The target is an ATP-binding protein from Parabacteroides, shown here as a sequence that may be one domain of it: MYSLFLYFLKQPGSLDIQKGLWLAGPVGTGKSTLMYIFSRFMQTLQRGFRVYVCSRITTEYTMHGDLSRYLDNAGWSSLGPVDMCFDEFGREPIPAKYFGNELNVMQHIFHIRYSYWQQYGLRTYVTTNLYPKDVERKYGDYIRDRRGEMFNLIELNGESRR
The starting binder is a minibinder of 83 residues: DDDDLDLDDDDLDDATIERLVRAEMARVAALDAAYADDDDDDGRRAAARRDYRDEYYPFLEYYYRFLRRFRRRRRRRRRRRRQ

Backbone model:
């Protein structure tokens, strides 16, 4: 917890402040709750980020065919894209459908977030229960290979006390 | 998915929160003390490791109080669904 606290404050610690977070672990390890709390806390400091559930993103695509809310953060900052958290990565339907079109929505978003990270240093946060093989199977080699470059990799084991 | 409340209902009262916060603060202080014994700390390393414990304590209180409110909201939603 202290390492994450320092990381979100962009202070020196055990985590690389230029990388995002990849929080992996079984269901019930408190990953999502932890990120919701940091999201709310950082918003109190005017340095916040929002948490988006991946399955809800695909639902919005299926209903409206529009991802602009998640790609350029329209309406959240006049300065362009901001840090974002994608919760429960890998639990969304793949592909998502909009009329005759099919899209691997989170794969598409990830490619753009990688570009923003390269260009602007914008950080992305992910919670998931996927193993690296599942990431490759669902999203391809590109995303699996970029995990180490773009993220601090954090494993939350089931030994958590709550 | 949120149906088992007997473990969650227990015990984020104020005394439990204070105990958990104090335990975490003691853990962090112990890490700092062990590290401080180790080298020339002639200011360069000390300046690079600003102590954020005064900022961390309020964050920990925020964390546990948020967690308690989250559990209370889940209980209210379950009661309304039974209505």
């Amino acid at each position: 917890m202290y390492s994450l606290f320092l990381y979100f404050l962009k202070q020196p610690g055990s985590l690389d402040i230029q990388k995002g977070l990849w929080l992996a672990g079984p269901v019930g390890t408190g990953k999502s709750t932890l990120m919701y709390i940091f999201s709310r806390f950082m918003q109190t400091l005017q340095r916040g980020f929002r948490v988006y559930v991946c399955s809800r993103i695909t639902t919005e695509y299926t209903m409206h065919g529009d991802l602009s809310r998640y790609l350029d953060n329209a309406g959240w900052s006049s300065l362009g894209p901001v840090d974002m958290c994608f919760d429960e990565f890998g639990r969304e339907p793949i592909p998502a459908k909009y009329f005759g079109n099919e899209l691997n929505v989170m794969q598409h978003i990830f490619h753009i977030r990688y570009s923003y990270w390269q260009q602007y240093g914008l950080r992305t946060y992910v919670t998931t229960n996927l193993y690296p093989k599942d990431v490759e199977r669902k999203y391809g080699d590109y995303i699996r290979d970029r995990r180490g470059e773009m993220f601090n990799l954090i494993e939350l084991n089931g030994e958590s006390r709550r | 998915d949120d149906d088992d409340l007997d473990l969650d209902d227990d015990d984020l009262d104020d005394a439990t929160i204070e105990r958990l916060v104090r335990a975490e603060m003691a853990r962090v202080a112990a890490l700092d003390a062990a590290y401080a014994d180790d080298d020339d700390d002639d200011g360069r390393r000390a300046a690079a490791r600003r102590d954020y414990r005064d900022e961390y304590y309020p964050f920990l209180e925020y964390y546990y109080r948020f967690l308690r409110r989250f559990r209370r909201r889940r209980r209210r939603r379950r009661r309304r669904r039974r209505q």

The site on the target is largely greasy. Helices supply Tyr2, Phe5, Leu6, Leu9, Leu34, Ile37, Phe38 and Phe41, with Thr33, Tyr36 and Arg40 among them, while Met1, Gln11 and Pro12 sit in loops nearby. The binder meets this surface mostly with its long second helix. In the starting model, Tyr52, Glu55, Tyr56, Phe59, Tyr62, Tyr63 and Phe66 line up along that helix, and Val28 on the first helix touches the target's Tyr2. The structures here are computed, and so is every judgment of whether a swap strengthens or weakens binding; nothing was measured. Each variant is compared with the template, meaning the best design so far.

The first variant was Y62D, on the second helix. The swap is expected to reduce affinity, so the template stayed as it was. Tyr62 had rested against the target's Ile37, Arg40 and Phe41. The model could not place the variant reliably, so its new contacts are unknown. A likely reason is that aspartate is small and charged, and cannot replace the broad ring that covered Ile37 and Phe41.

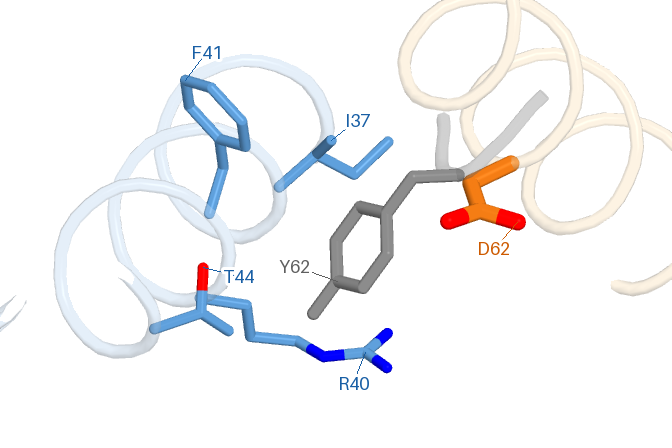
Y62D, with the old side chain in gray, the new one in orange and the target's Ile37, Arg40, Phe41 and Thr44 in blue. Only one of the repeated predictions is pictured each time, with dashes for its possible hydrogen bonds; the description keeps to bonds found in a majority of the models.

Next came E55D, one helical turn before Phe59. The calculation saw no real change, and the template was kept. Glu55 had lain against the target's Phe5, and Asp55 did too, although the binder shifted in its pose and its Arg71 came near the target's Arg161, a pairing of like charges. The swap keeps the acid and only shortens it, which probably explains the small effect.

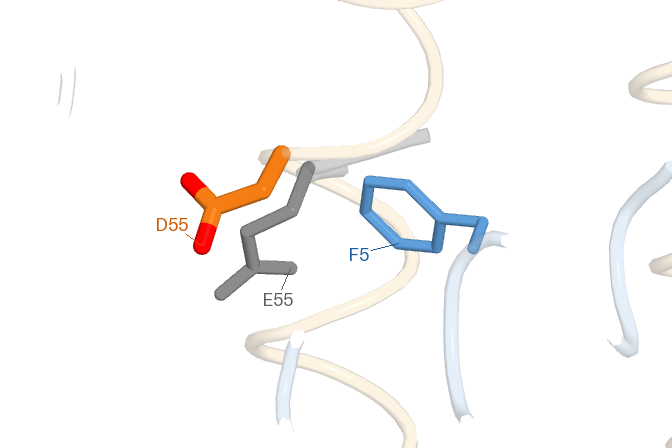
E55D beside the target's Phe5.

The following variant paired L7Q, in the binder's N-terminal loop, with Y63Q, on the second helix. Together they are strongly disfavored by the calculation, and neither was kept. Leu7 had no lasting contact with the target, whereas Tyr63 packed against the target's Met1 and Ile37. Glutamine is polar and has no ring, so it probably suits that greasy spot poorly. Still, the two swaps were not separated, and the variant had no dependable pose to inspect.

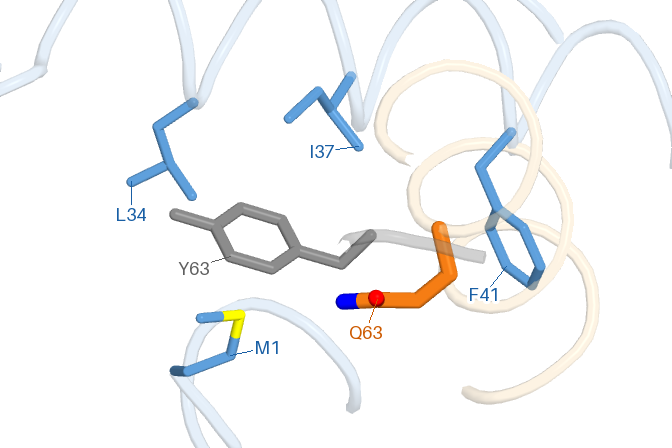
Y63Q, laid onto the earlier design's pose, near the target's Met1, Leu34, Ile37 and Phe41.

Y52L changed a residue near the start of the second helix's contact surface. This swap is expected to enhance affinity, and it became part of the template. Tyr52 had packed on the target's Leu6 and Gln11, with a hydrogen bond to Gln11. Leu52 kept the packing and lost that bond, while the binder's Arg49 gained a hydrogen bond to the backbone of the target's Pro12. Leucine is a natural partner for Leu6, which may outweigh the lost bond.

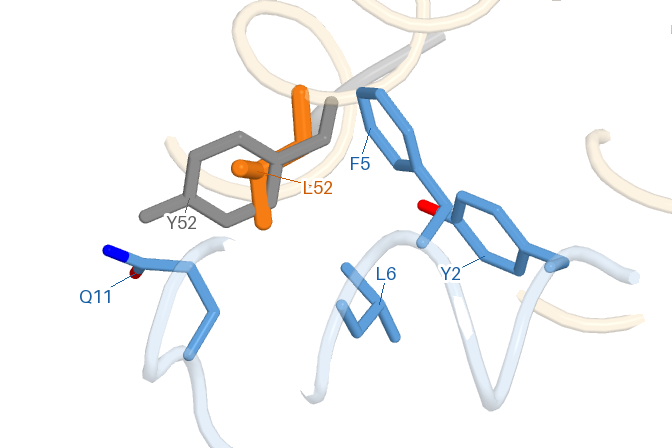
Y52L with the target's Tyr2, Phe5, Leu6 and Gln11.

Another pair followed: D32W on the first helix and F59A in the middle of the second. The calculation disfavors the combination by a wide margin, so the template did not change. Asp32 had only grazed the target's Tyr2, but Phe59 was packed among Met1, Phe5, Phe38 and Phe41. Cutting that ring back to a methyl group would be expected to leave a gap. The pose was unreliable, however, and the tryptophan may share the blame.

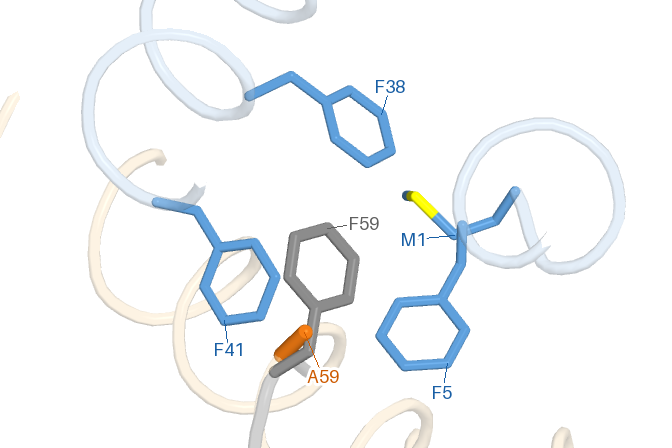
F59A, laid onto the earlier design's pose, among the target's Met1, Phe5, Phe38 and Phe41.

Y63F then removed only a hydroxyl from Tyr63. Even so, it is expected to reduce affinity, and the tyrosine stayed. Phe63 still packed on the target's Met1 and Ile37, but the binder's Tyr56 lost its own contact with Met1. The contacts at position 63 itself don't account for the drop; the loosened neighbor may be part of it.

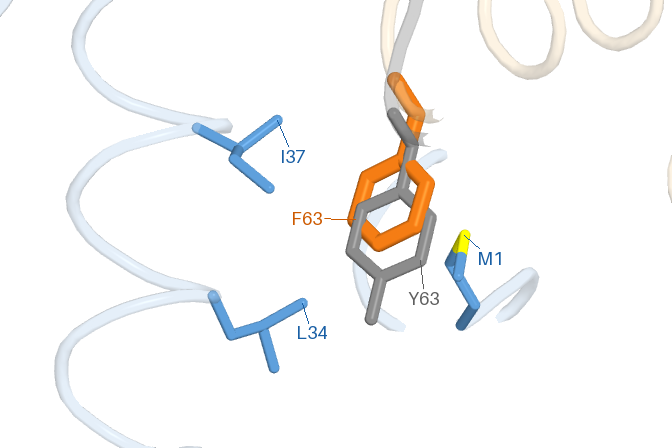
Y63F near the target's Met1, Leu34 and Ile37.

Two methionines came next, E55M and F66M, both on the second helix. The pair is favored by the calculation and was carried forward. Glu55 had made only slight contact with the target's Phe5 and Leu9; Met55 packed firmly on Leu9. At position 66, phenylalanine and methionine both packed on Ile37. The Arg49 hydrogen bond to Pro12 disappeared, yet the prediction still improved. Replacing a charge with a flexible, greasy chain beside Leu9 is a plausible cause, though the two swaps were never tested apart.

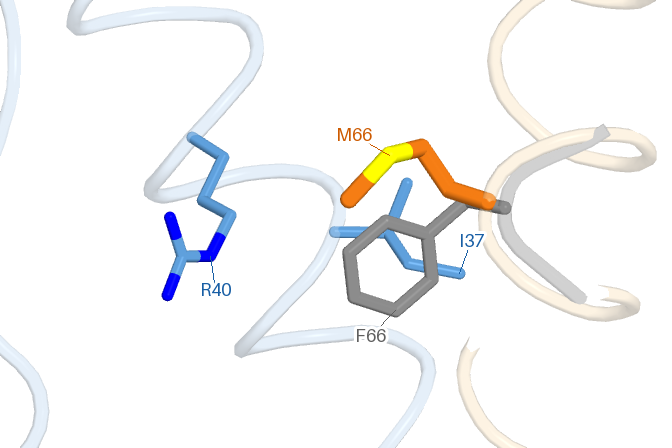
F66M with the target's Ile37 and Arg40.

D2M altered the far N-terminal loop. Predicted affinity was essentially unchanged, and the aspartate stayed in the template. Asp2 had brushed the target's Gly28, and Met2 held no stable contact at all. A residue with so little to lose probably has little influence on binding.

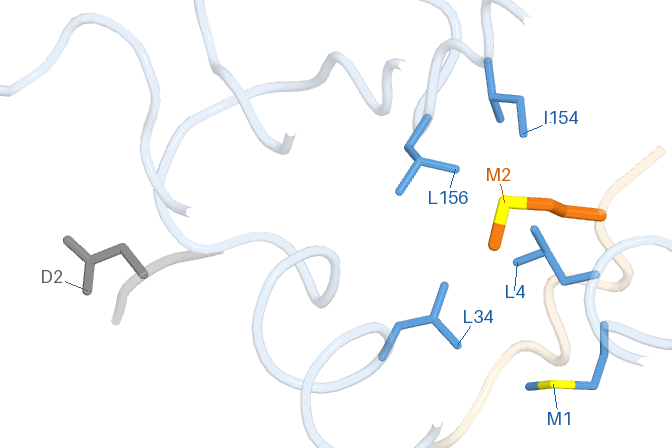
D2M, with the old binder laid onto the new pose, near the target's Met1, Leu4, Leu34, Ile154 and Leu156.

Position 52 was revisited with L52W, joined by L60E further along the same helix. The calculation strongly disfavors this pair, and Leu52 and Leu60 remained. Leu52 had been packing on the target's Leu6 and Gln11, and Leu60 lightly touched Met1. Tryptophan may be too bulky for the space leucine filled, and glutamate puts a charge near a greasy residue. With no trustworthy pose, the damage can't be assigned to either one.

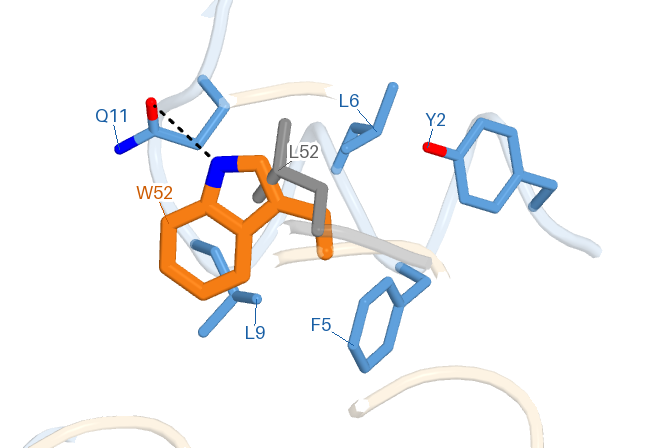
L52W with the target's Tyr2, Phe5, Leu6, Leu9 and Gln11.

Two asparagines were then introduced, D4N in the N-terminal loop and L67N on the second helix. Together they are expected to reduce affinity, so both were dropped. Position 4 moved from a glancing contact with the target's Gly30 to one with its Arg56, and the whole pose shifted. Position 67 stayed at the edge of Thr33 and Ile37 throughout. Losing a greasy side chain near Ile37 could matter, but these light contacts don't settle it.

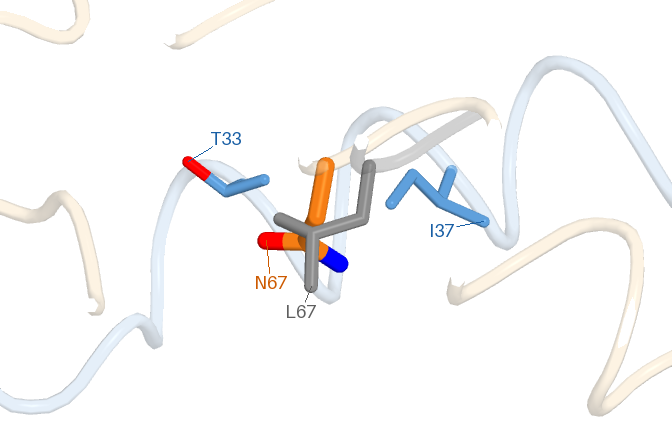
L67N near the target's Thr33 and Ile37.

F59Y added a hydroxyl to the central phenylalanine. The swap is disfavored by the calculation, and Phe59 was retained. Tyr59 touched the same four target residues as before: Met1, Phe5, Phe38 and Phe41. Since the contacts match, the likeliest explanation is the added polar group, which is poorly suited to such greasy company.

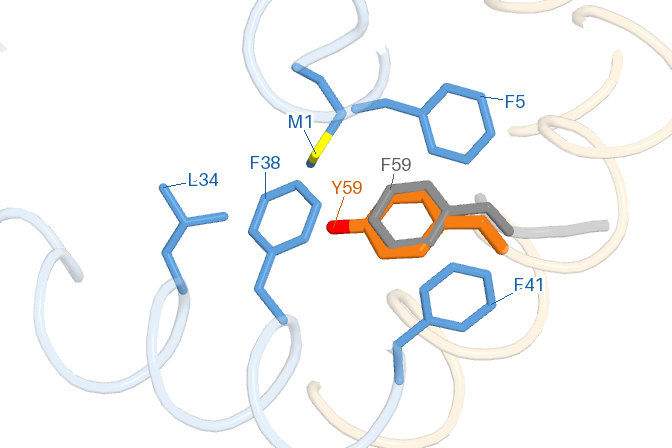
F59Y among the target's Met1, Phe5, Leu34, Phe38 and Phe41.

R53L and Y62F were made together on the second helix. Their combined effect was close to nil, and the template stood. Leu53 packed on the target's Tyr2, which Arg53 had only skimmed, and Phe62 covered Ile37, Arg40 and Phe41 much as Tyr62 had. Keeping the aromatic ring at position 62 probably preserved most of what that residue offers.

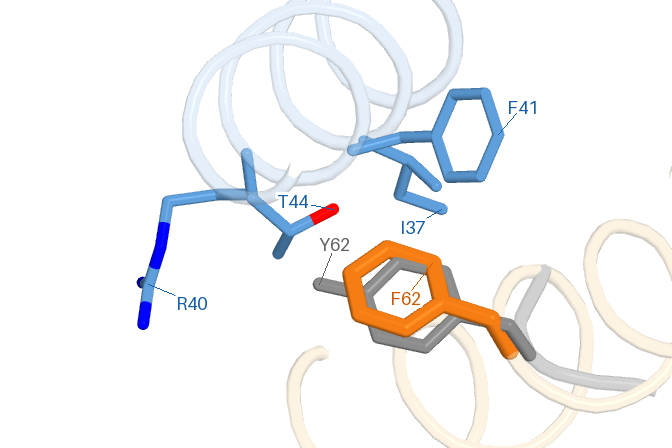
Y62F with the target's Ile37, Arg40, Phe41 and Thr44.

The next variant combined A48R, early in the second helix, with P58V, near its middle. The pair is expected to enhance affinity, and both swaps entered the template. Neither original residue had a steady contact with the target. Arg48 now reached the edge of Gln11 and Pro12, and Val58 lightly met Phe41. Such faint contacts hardly explain the gain. Proline fits poorly inside a helix, so removing it may have steadied the binder, but the two swaps were not tested singly.

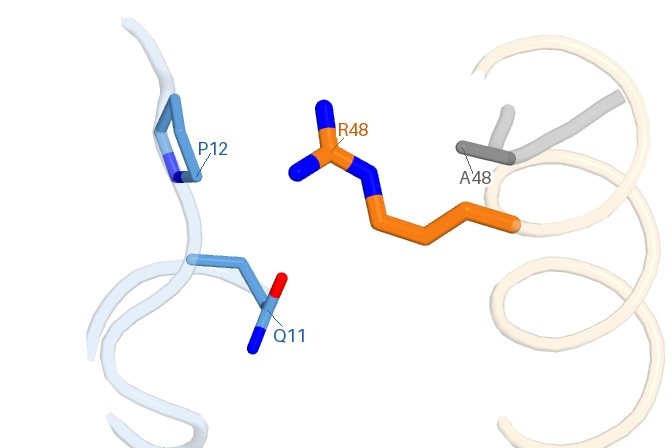
A48R near the target's Gln11 and Pro12.

R27Y placed an aromatic residue on the first helix. It is disfavored by a large margin, and Arg27 was kept. On paper the contacts grew: Tyr27 packed on the target's Tyr2, which Arg27 had barely reached, and the binder's Leu31 joined it there. But the pose shifted as well. The added contacts don't explain the loss; the bulkier ring may have pushed the first helix out of a good position.

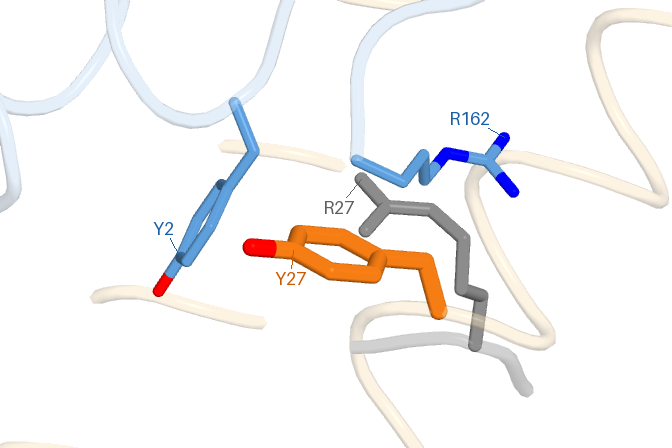
R27Y with the target's Tyr2 and Arg162.

Y57E was tried alongside a second Y62F. Predicted affinity held steady, so the template was unchanged. Position 57 had no stable target contact with either side chain, and Phe62 packed on Ile37, Arg40 and Phe41 just as Tyr62 did. The likely reading is that the ring matters more than its hydroxyl at position 62.

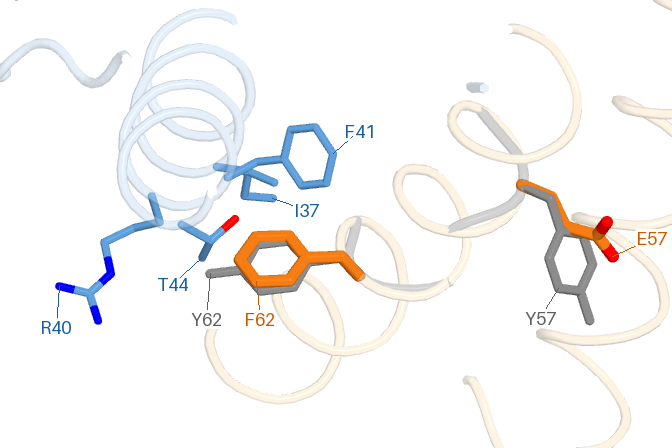
Y62F and Y57E, with the target's Ile37, Arg40, Phe41 and Thr44.

Y56N changed a tyrosine at the heart of the second helix. The calculation strongly disfavors it, and Tyr56 stayed. That residue had packed on the target's Met1, Tyr2 and Phe5 while its side chain formed a hydrogen bond to the backbone of Tyr2. Asparagine is polar but much smaller, so it probably could not cover the same surface. No reliable pose was available to show what remained.

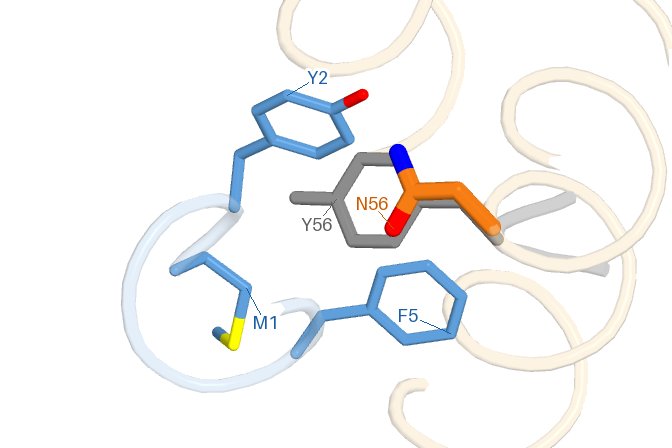
Y56N near the target's Met1, Tyr2 and Phe5.

The best design overall is therefore the template that carries Y52L, E55M, F66M, A48R and P58V, and its predicted affinity is far better than the starting binder's: DDDDLDLDDDDLDDATIERLVRAEMARVAALDAAYADDDDDDGRRAARRRDLRDMYYVFLEYYYRMLRRFRRRRRRRRRRRRQ

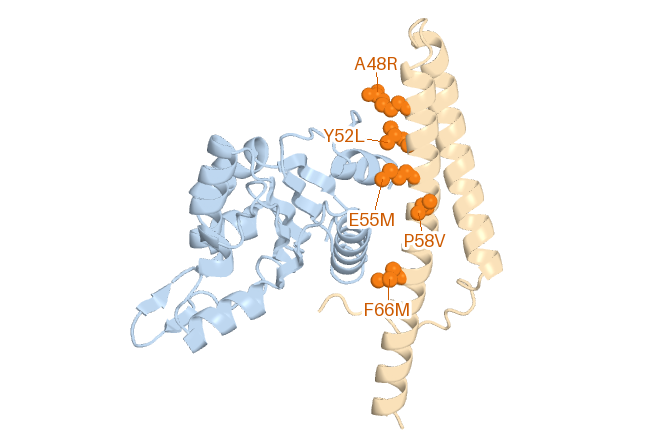
The whole final complex, with the target in pale blue, the binder in pale orange and the side chains that differ from the start as orange spheres.

What the predictions favor for this target is one long helix with a greasy, largely aromatic face. Phe59 sits at its center, among Met1, Phe5, Phe38 and Phe41, and a plain phenylalanine is preferred there: adding a hydroxyl hurt, and so did a pair that included alanine. Tyr56 should stay large and aromatic, able to cover Met1, Tyr2 and Phe5 and to bond with the backbone of Tyr2. Tyr63 is best left as tyrosine, even though its contacts don't show why the hydroxyl helps. Position 62 needs an aromatic ring over Ile37 and Phe41, and either tyrosine or phenylalanine appears to serve.

Toward the start of that helix, leucine at position 52 suits Leu6 and Gln11, while tryptophan looks risky, though it was tried only beside another swap. Methionines at 55 and 66 are favored as a pair, as are arginine at 48 and valine at 58. Small polar or charged residues are best kept off the greasy face, with one exception: shortening the original glutamate at 55 to aspartate cost little. Finally, more contact isn't always better, since a tyrosine at 27 gained contacts and still lost predicted affinity.